The target is a bacterial antitoxin protein containing an Xre/MbcA/ParS-like toxin-binding domain, and the sequence used may be only part of it.

Target sequence: MTALDLYAQPAALPASDAARIGRLLGLKEDKALDDVTLADQVSRGLNPTSAAALGQVIGMPSVLGKLIPEATLRRARTSRKPLSREMSERLYEVSRVVDAVSRTYHGDTAAIVRFLNRPHQLLGGRTPLAMAQSSSAGADAVINLVRRADAGFAV

Starting design, a 91-residue helical minibinder: MSKKEKVKKIAKEILKEVKKVKKDSLPEFFKWVREKIRKNKKNFTPEEYNELIRILKSLVFHFKLYDDPEDIEYYLKKFKKNVKKFLKKIQ

A model of the two together, with the target as the first chain:
């Protein structure tokens, strides 16, 4: 079972963005997680287990060598030290995009991975994964694309 | 007819109609399925209703996002597979 299983069960899905993103990043369930505490954890550096948690969701090939160098992750795990702020922010921004698209694809891993790795004309020919890891503005662009495509179903 | 029998009939009708779908008729198909499910909401359990809506929404989202004819057969095949799984689950 992965964090994506929660997206297949909309009645159980937390309404809070922070709670959902925390689940994607493998953050502890025994703490109340809101926007401020999540931002604090990202600023201080995420535990290396967050990279593994996201890798279970989107596949380790999407994480290793793209979001975090493999040797860097290995050293952080061995030393039990937090990831850098920069790498933690990349994981966070990608998890924001994964949350947005997972709510629409209802946890369908194959569809989510296909989306993340497929170039899109409205992203200047870049992939959503490349956009999300480049900056928060890049992640916002992808999230806005997803939201616009999701619009109009409820009429 | 029982509620479960009505749900099975709706799923079978969806499977019959999806075989006729082309890119140009896709919006009409989406609207038809959505209205079919919504008009019959009381016959579904909440779980059945949400699952059929989820299956439809994933198809609609993909075509709104990409509008790519090369993907149409892949996602229609996936939609058919998911509706067949739904039908099998309630039998």

The site comprised helical residues of the target, including Tyr105, Arg114, Phe115, Ala149 and Asp150, and loop residues such as Pro10, His106, Asp108, Arg118, His120 and the terminal Phe153 to Val155. All structures and changes in binding described here were predicted by computation, not observed in experiments. Each variant carried substitutions in the binder and was compared with the best design so far.

## Variant 1: R34F + F61R

Arg34 lay in the binder's second helix and Phe61 in its third. Their contacts were unknown, because the starting design could not be placed reliably on the target. The variant ranked lower and was discarded. Its placement was also uncertain, leaving no contacts to explain the result.

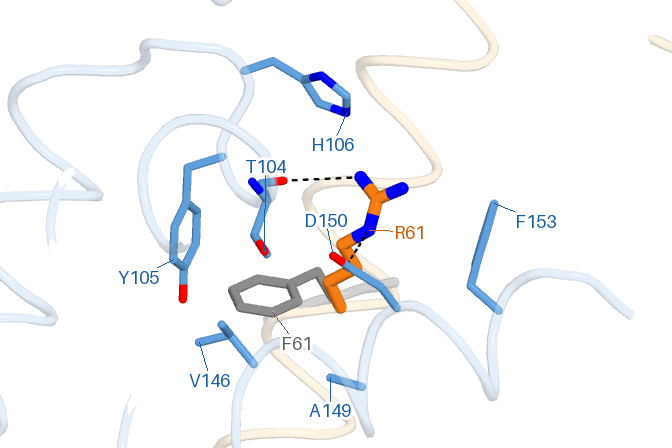
F61R near target Tyr105, Val146 and Asp150, with the old side chain gray, the new one orange and target residues blue. Only one of the repeated predictions is pictured each time, with dashes for its possible hydrogen bonds; the description keeps to bonds found in a majority of the models.

## Variant 2: K78R

Lys78, in the fourth helix, likewise had no assignable partner. With arginine there, the design ranked far higher, and K78R was kept. The binder now adopted a defined position, with Arg78 forming a salt bridge to target Asp108 and resting against Ala110. Since both residues are positive, the gain probably came from arginine's longer reach and flat guanidinium group, which pairs well with a carboxylate.

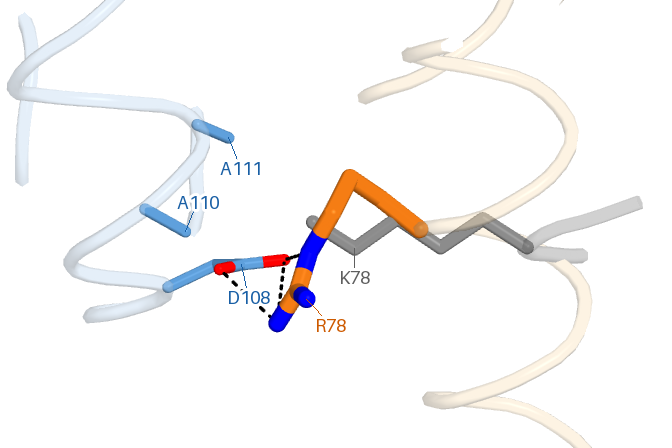
K78R with target Asp108, Ala110 and Ala111.

## Variant 3: E51D + R54G

In the third helix, Glu51 made no lasting contact, while Arg54 lay against target Pro10 and His106. This variant ranked far higher, and both substitutions were carried forward.

Asp51 hydrogen-bonded to His106 through its side chain and backbone, whereas Gly54 only grazed it. Binder Ile53 gained contact with target Phe153, although binder Tyr74 and Tyr75 lost hydrogen bonds to the target backbone. Removing the bulky arginine may have let the short aspartate approach the histidine, but the two effects were not separated.

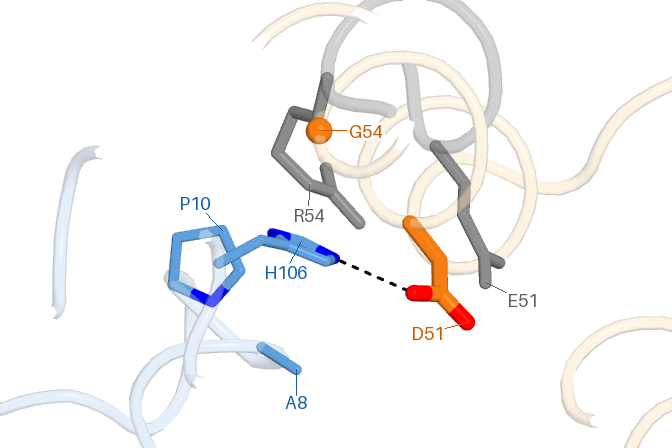
R54G and E51D with target Ala8, Pro10 and His106.

## Variant 4: N50D + S58A

Also in the third helix, Asn50 brushed target Pro10 and His106, and Ser58 sat against Tyr105. The ranking was essentially unchanged, and neither substitution was kept. Asp50 packed against Pro10 and Ala58 preserved the Tyr105 contact, suggesting that the serine hydroxyl was dispensable.

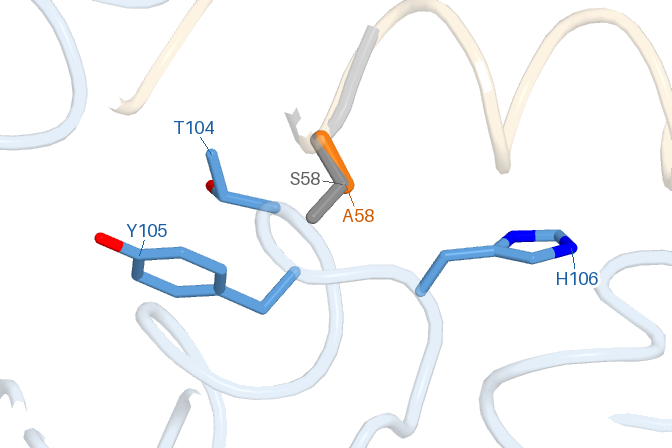
S58A with target Thr104, Tyr105 and His106.

## Variant 5: I55V + D71G

Ile55 of the third helix made only glancing contact with target His106. Asp71 of the fourth formed salt bridges with target Arg114 and Arg118. The pair ranked far lower and was dropped. The binder no longer had a reliable position on the target. Glycine removed the charge facing the arginines and may have loosened the helix, though this variant alone could not exclude an effect of valine.

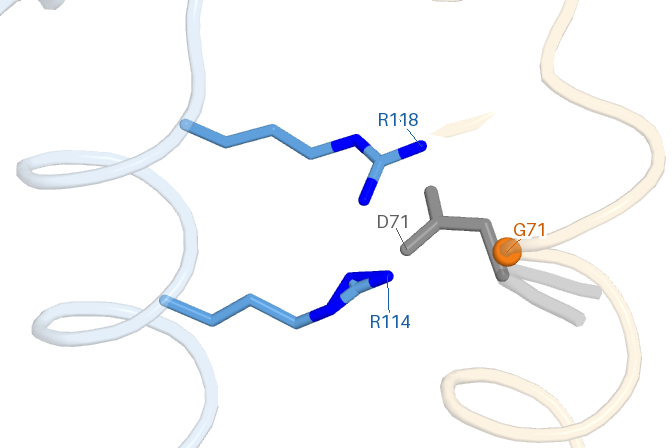
D71G with target Arg114 and Arg118.

## Variant 6: I55V

Here Ile55, at the fringe of target His106, was shortened by itself. The design ranked about level with the best so far and did not replace it. Val55 packed against His106, while binder Tyr75 lost its contact with target Tyr105 and its hydrogen bond to the Ala111 backbone. The tolerance of valine pointed to D71G as the main cause of the preceding drop.

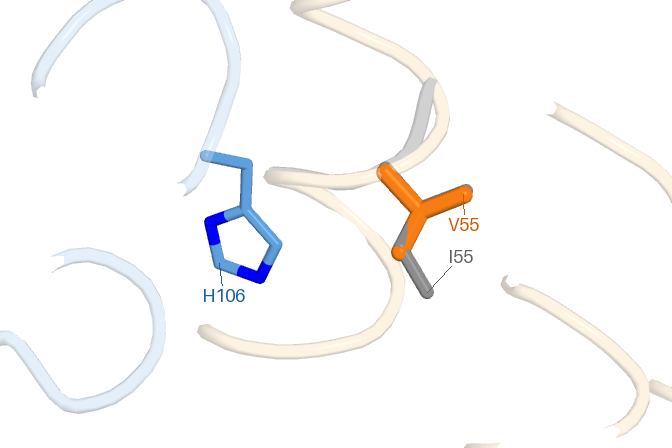
I55V with target His106.

## Variant 7: R38Q + D51E

Arg38, in the second helix, rested on target Val155, and Asp51 was hydrogen-bonded to His106. A far lower ranking followed, so both original residues stayed.

Gln38 still reached Val155. Glu51 kept the backbone hydrogen bond to His106 but not the side-chain one, and binder Ile53 left target Phe153. With charge conserved at position 51, the extra methylene plausibly carried the carboxylate out of position, although R38Q may have contributed.

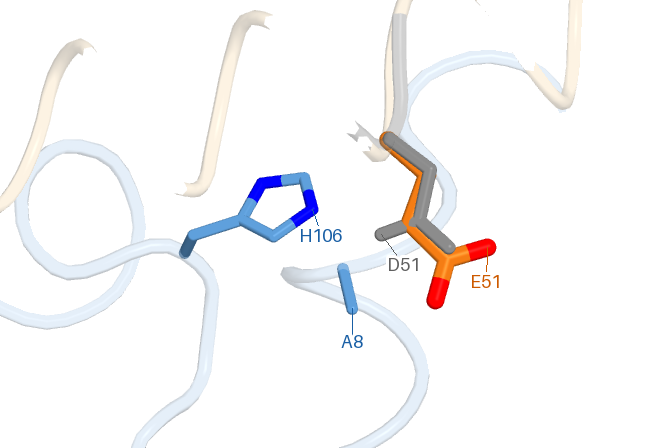
D51E with target Ala8 and His106.

## Variant 8: N50T + K57Q

Asn50 lightly touched target Pro10 and His106, and Lys57, further along the third helix, lay against Phe153. The variant ranked lower and was set aside. Thr50 remained marginal, but Gln57 held no stable contact, and binder Ile53 also lost Phe153. Binder Tyr75 lost contacts too, as it had harmlessly in variant 6. The likelier cost was therefore poorer coverage of Phe153, whose ring suits a long, positively charged neighbor.

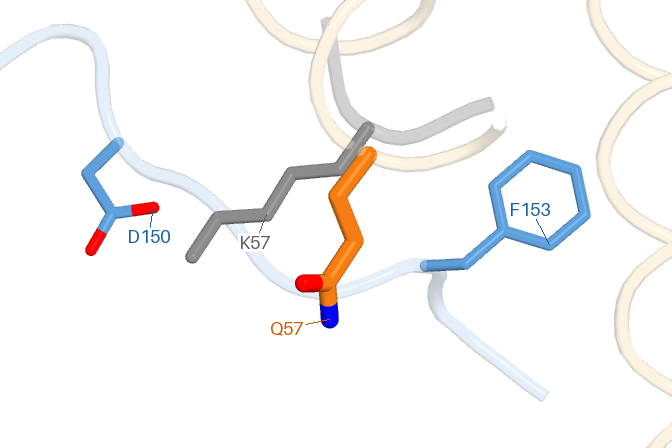
K57Q with target Asp150 and Phe153.

## Variant 9: S58N + D71Q

Ser58 contacted target Tyr105, and Asp71 paired with Arg114 and Arg118. Replacing both ranked far lower, and the variant was rejected. No dependable complex was predicted. Glutamine suits a helix but cannot form salt bridges, so the result was consistent with a need for negative charge at position 71. Crowding of Tyr105 by Asn58 could not be excluded.

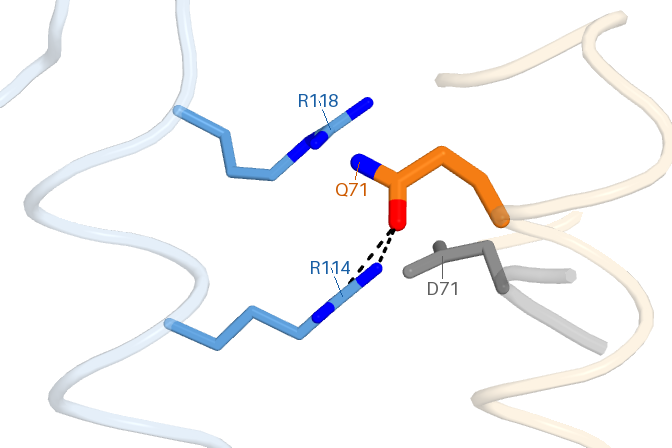
D71Q with target Arg114 and Arg118.

## Variant 10: N50W + L65G

Asn50 only skirted the target. Leu65, late in the third helix, nestled against target Phe115, Leu145 and Ala149, with its backbone hydrogen-bonded to His120. This combination ranked far lower and was not retained.

Trp50 spread over target Ala8, Pro10 and His106, but Gly65 kept only a faint contact with His120. Binder Lys64 also lost Ala149, and Phe61 lost Asp150. Vacating the hydrophobic patch probably outweighed any benefit from tryptophan, whose own effect remained unknown.

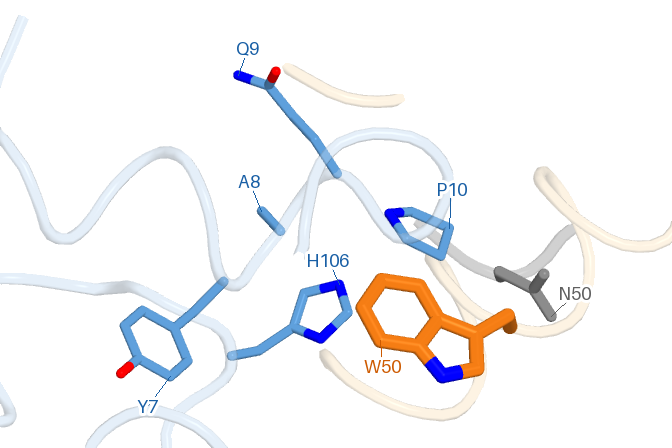
N50W with target Ala8, Pro10 and His106.

## Variant 11: G54D + D71Q

Gly54 lay just within reach of target His106, and Asp71 bridged Arg114 and Arg118. The design ranked far lower and was abandoned. Once more, the binder could not be placed with confidence. Every variant lacking Asp71 had behaved this way, whatever the accompanying substitution, which implicated the lost salt bridges and left the effect of Asp54 unresolved.

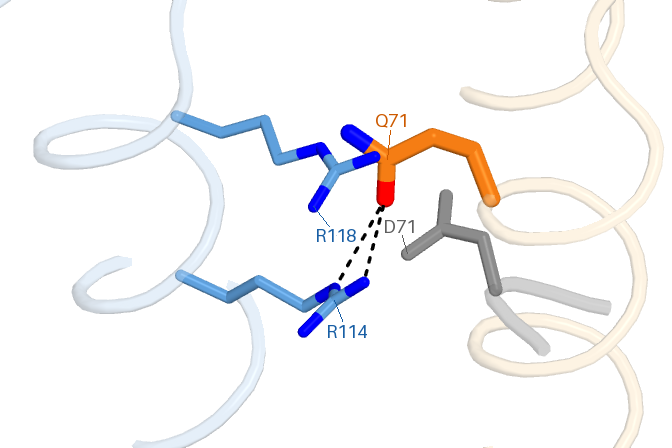
D71Q beside target Arg114 and Arg118.

## Variant 12: N50L + K57R

Asn50 sat at the edge of target Pro10 and His106, while Lys57 leaned on Phe153. The variant ranked higher and became the best design so far, with both substitutions.

Leu50 packed against Pro10, a nonpolar match. Arg57 retained Phe153 and added a salt bridge to target Asp150. Binder Arg34 and Ile53 gained contacts with target Ala154 and Val155, respectively, while binder Tyr75 lost contacts with Tyr105 and the Ala111 backbone. Arginine's ability to engage a ring and an acid together was a plausible source of the gain, but leucine may have shared in it.

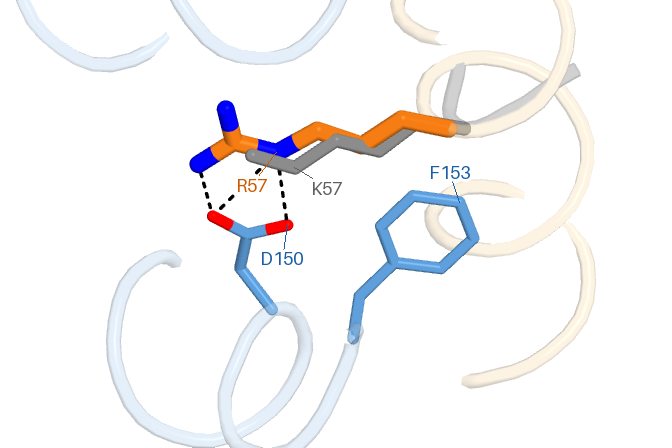
K57R with target Asp150 and Phe153.

## Variant 13: I53A

Ile53, in the third helix, touched target Phe153 and Val155. Trimming it to alanine left the ranking about the same, and isoleucine was retained. Ala53 reached only Val155, against which binder Ile37 and Arg38 now also packed, while binder Tyr49 hydrogen-bonded to its backbone. The target's tail apparently found compensating contacts, so losing the Ile53 contact with Phe153 need not alone explain earlier declines.

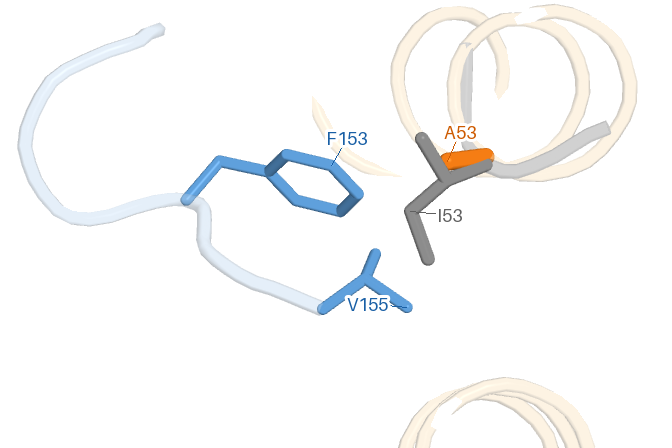
I53A with target Phe153 and Val155.

## Variant 14: Y49W + Y75S

Tyr49 of the third helix rested on target Val155, and Tyr75 of the fourth on Ala111 and Arg114. The variant ranked neither appreciably higher nor lower and was not adopted. Trp49 maintained the Val155 contact, whereas Ser75 disengaged. Among other shifts, binder Glu70 formed a salt bridge with target Arg114 and binder Tyr74 hydrogen-bonded to the Ala110 backbone, perhaps offsetting the missing ring.

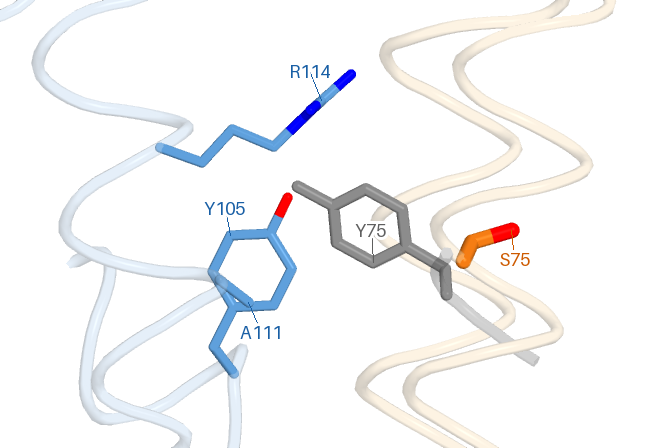
Y75S with target Tyr105, Ala111 and Arg114.

## Variant 15: Y49W + L65P

Tyr49 contacted target Val155, while Leu65 covered Phe115, Leu145 and Ala149 and hydrogen-bonded to His120. This pairing ranked far lower and was discarded.

Trp49 again lay on Val155, but Pro65 made no persistent contact. Binder Phe61 gained target Phe115 and lost Asp150, and binder Lys64 lost its hydrogen bond to the Ala151 backbone. Because Y49W had been tolerated in variant 14, proline was the probable cause. Like glycine, it removed the leucine's packing and could have distorted the helix.

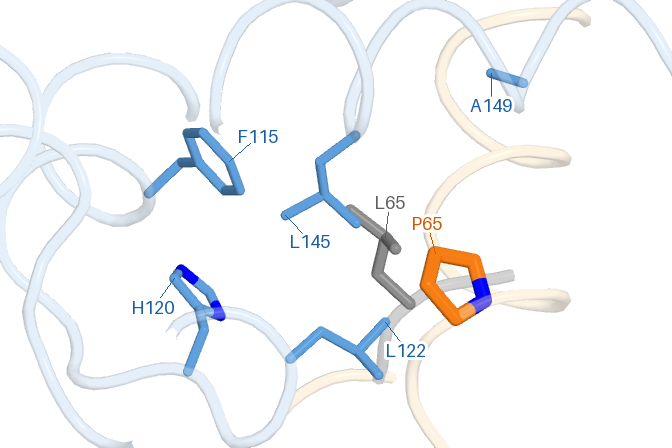
L65P with target Phe115, His120, Leu145 and Ala149.

## Variant 16: I55V + Y66E

Ile55 by now packed against target His106. Tyr66, in the loop after the third helix, lay against Phe115, Arg118 and His120. The variant ranked lower and was not kept.

Val55 only brushed His106, and Glu66 found no stable partner. Binder Leu65 also lost its hydrogen bond to His120, and binder His62 left target Tyr105. As I55V had been neutral in an earlier design, the missing aromatic ring was the likelier cause. Placing an acid where tyrosine had touched an arginine did not yield a salt bridge.

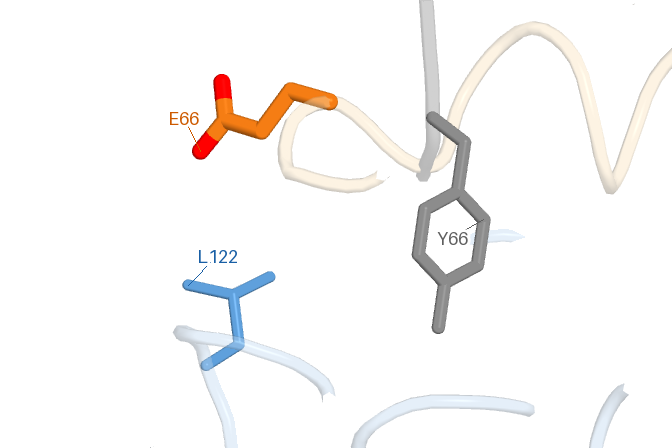
Y66E with target Leu122, the old binder superimposed on the new pose.

## The final design and the target's preferences

The best design overall was variant 12, carrying N50L + E51D + R54G + K57R + K78R. It ranked far higher than the start and had a confidently predicted interface.

Final sequence: MSKKEKVKKIAKEILKEVKKVKKDSLPEFFKWVREKIRKNKKNFTPEEYLDLIGILRSLVFHFKLYDDPEDIEYYLKRFKKNVKKFLKKIQ

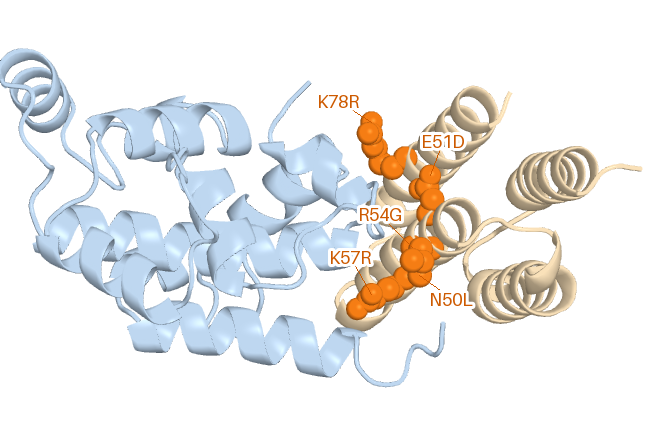
The final complex, with the target pale blue, the binder pale orange and side chains differing from the start as orange spheres.

The predictions favored precisely placed charges on the binder's third and fourth helices: Arg78 opposite target Asp108, Asp71 between target Arg114 and Arg118, and Arg57 beside target Asp150 and Phe153. At target His106, they favored the short Asp51 together with glycine at position 54. Only Arg78 was shown to help by itself.

They also favored a nonpolar and aromatic center, with binder Leu65 on target Phe115, Leu145 and Ala149, and binder Tyr66 on Phe115, Arg118 and His120. Binder Phe61 packed against target Tyr105, Val146 and Ala149 in the final model, while Leu50 suited Pro10 at the edge. Binder positions 49, 53, 55 and 75 appeared more forgiving, and position 58 accepted alanine.

The changes to avoid, on these predictions, were removing the charge at position 71, placing glycine or proline at 65 and, less certainly, introducing glutamate at 51 or 66 or glutamine at 57.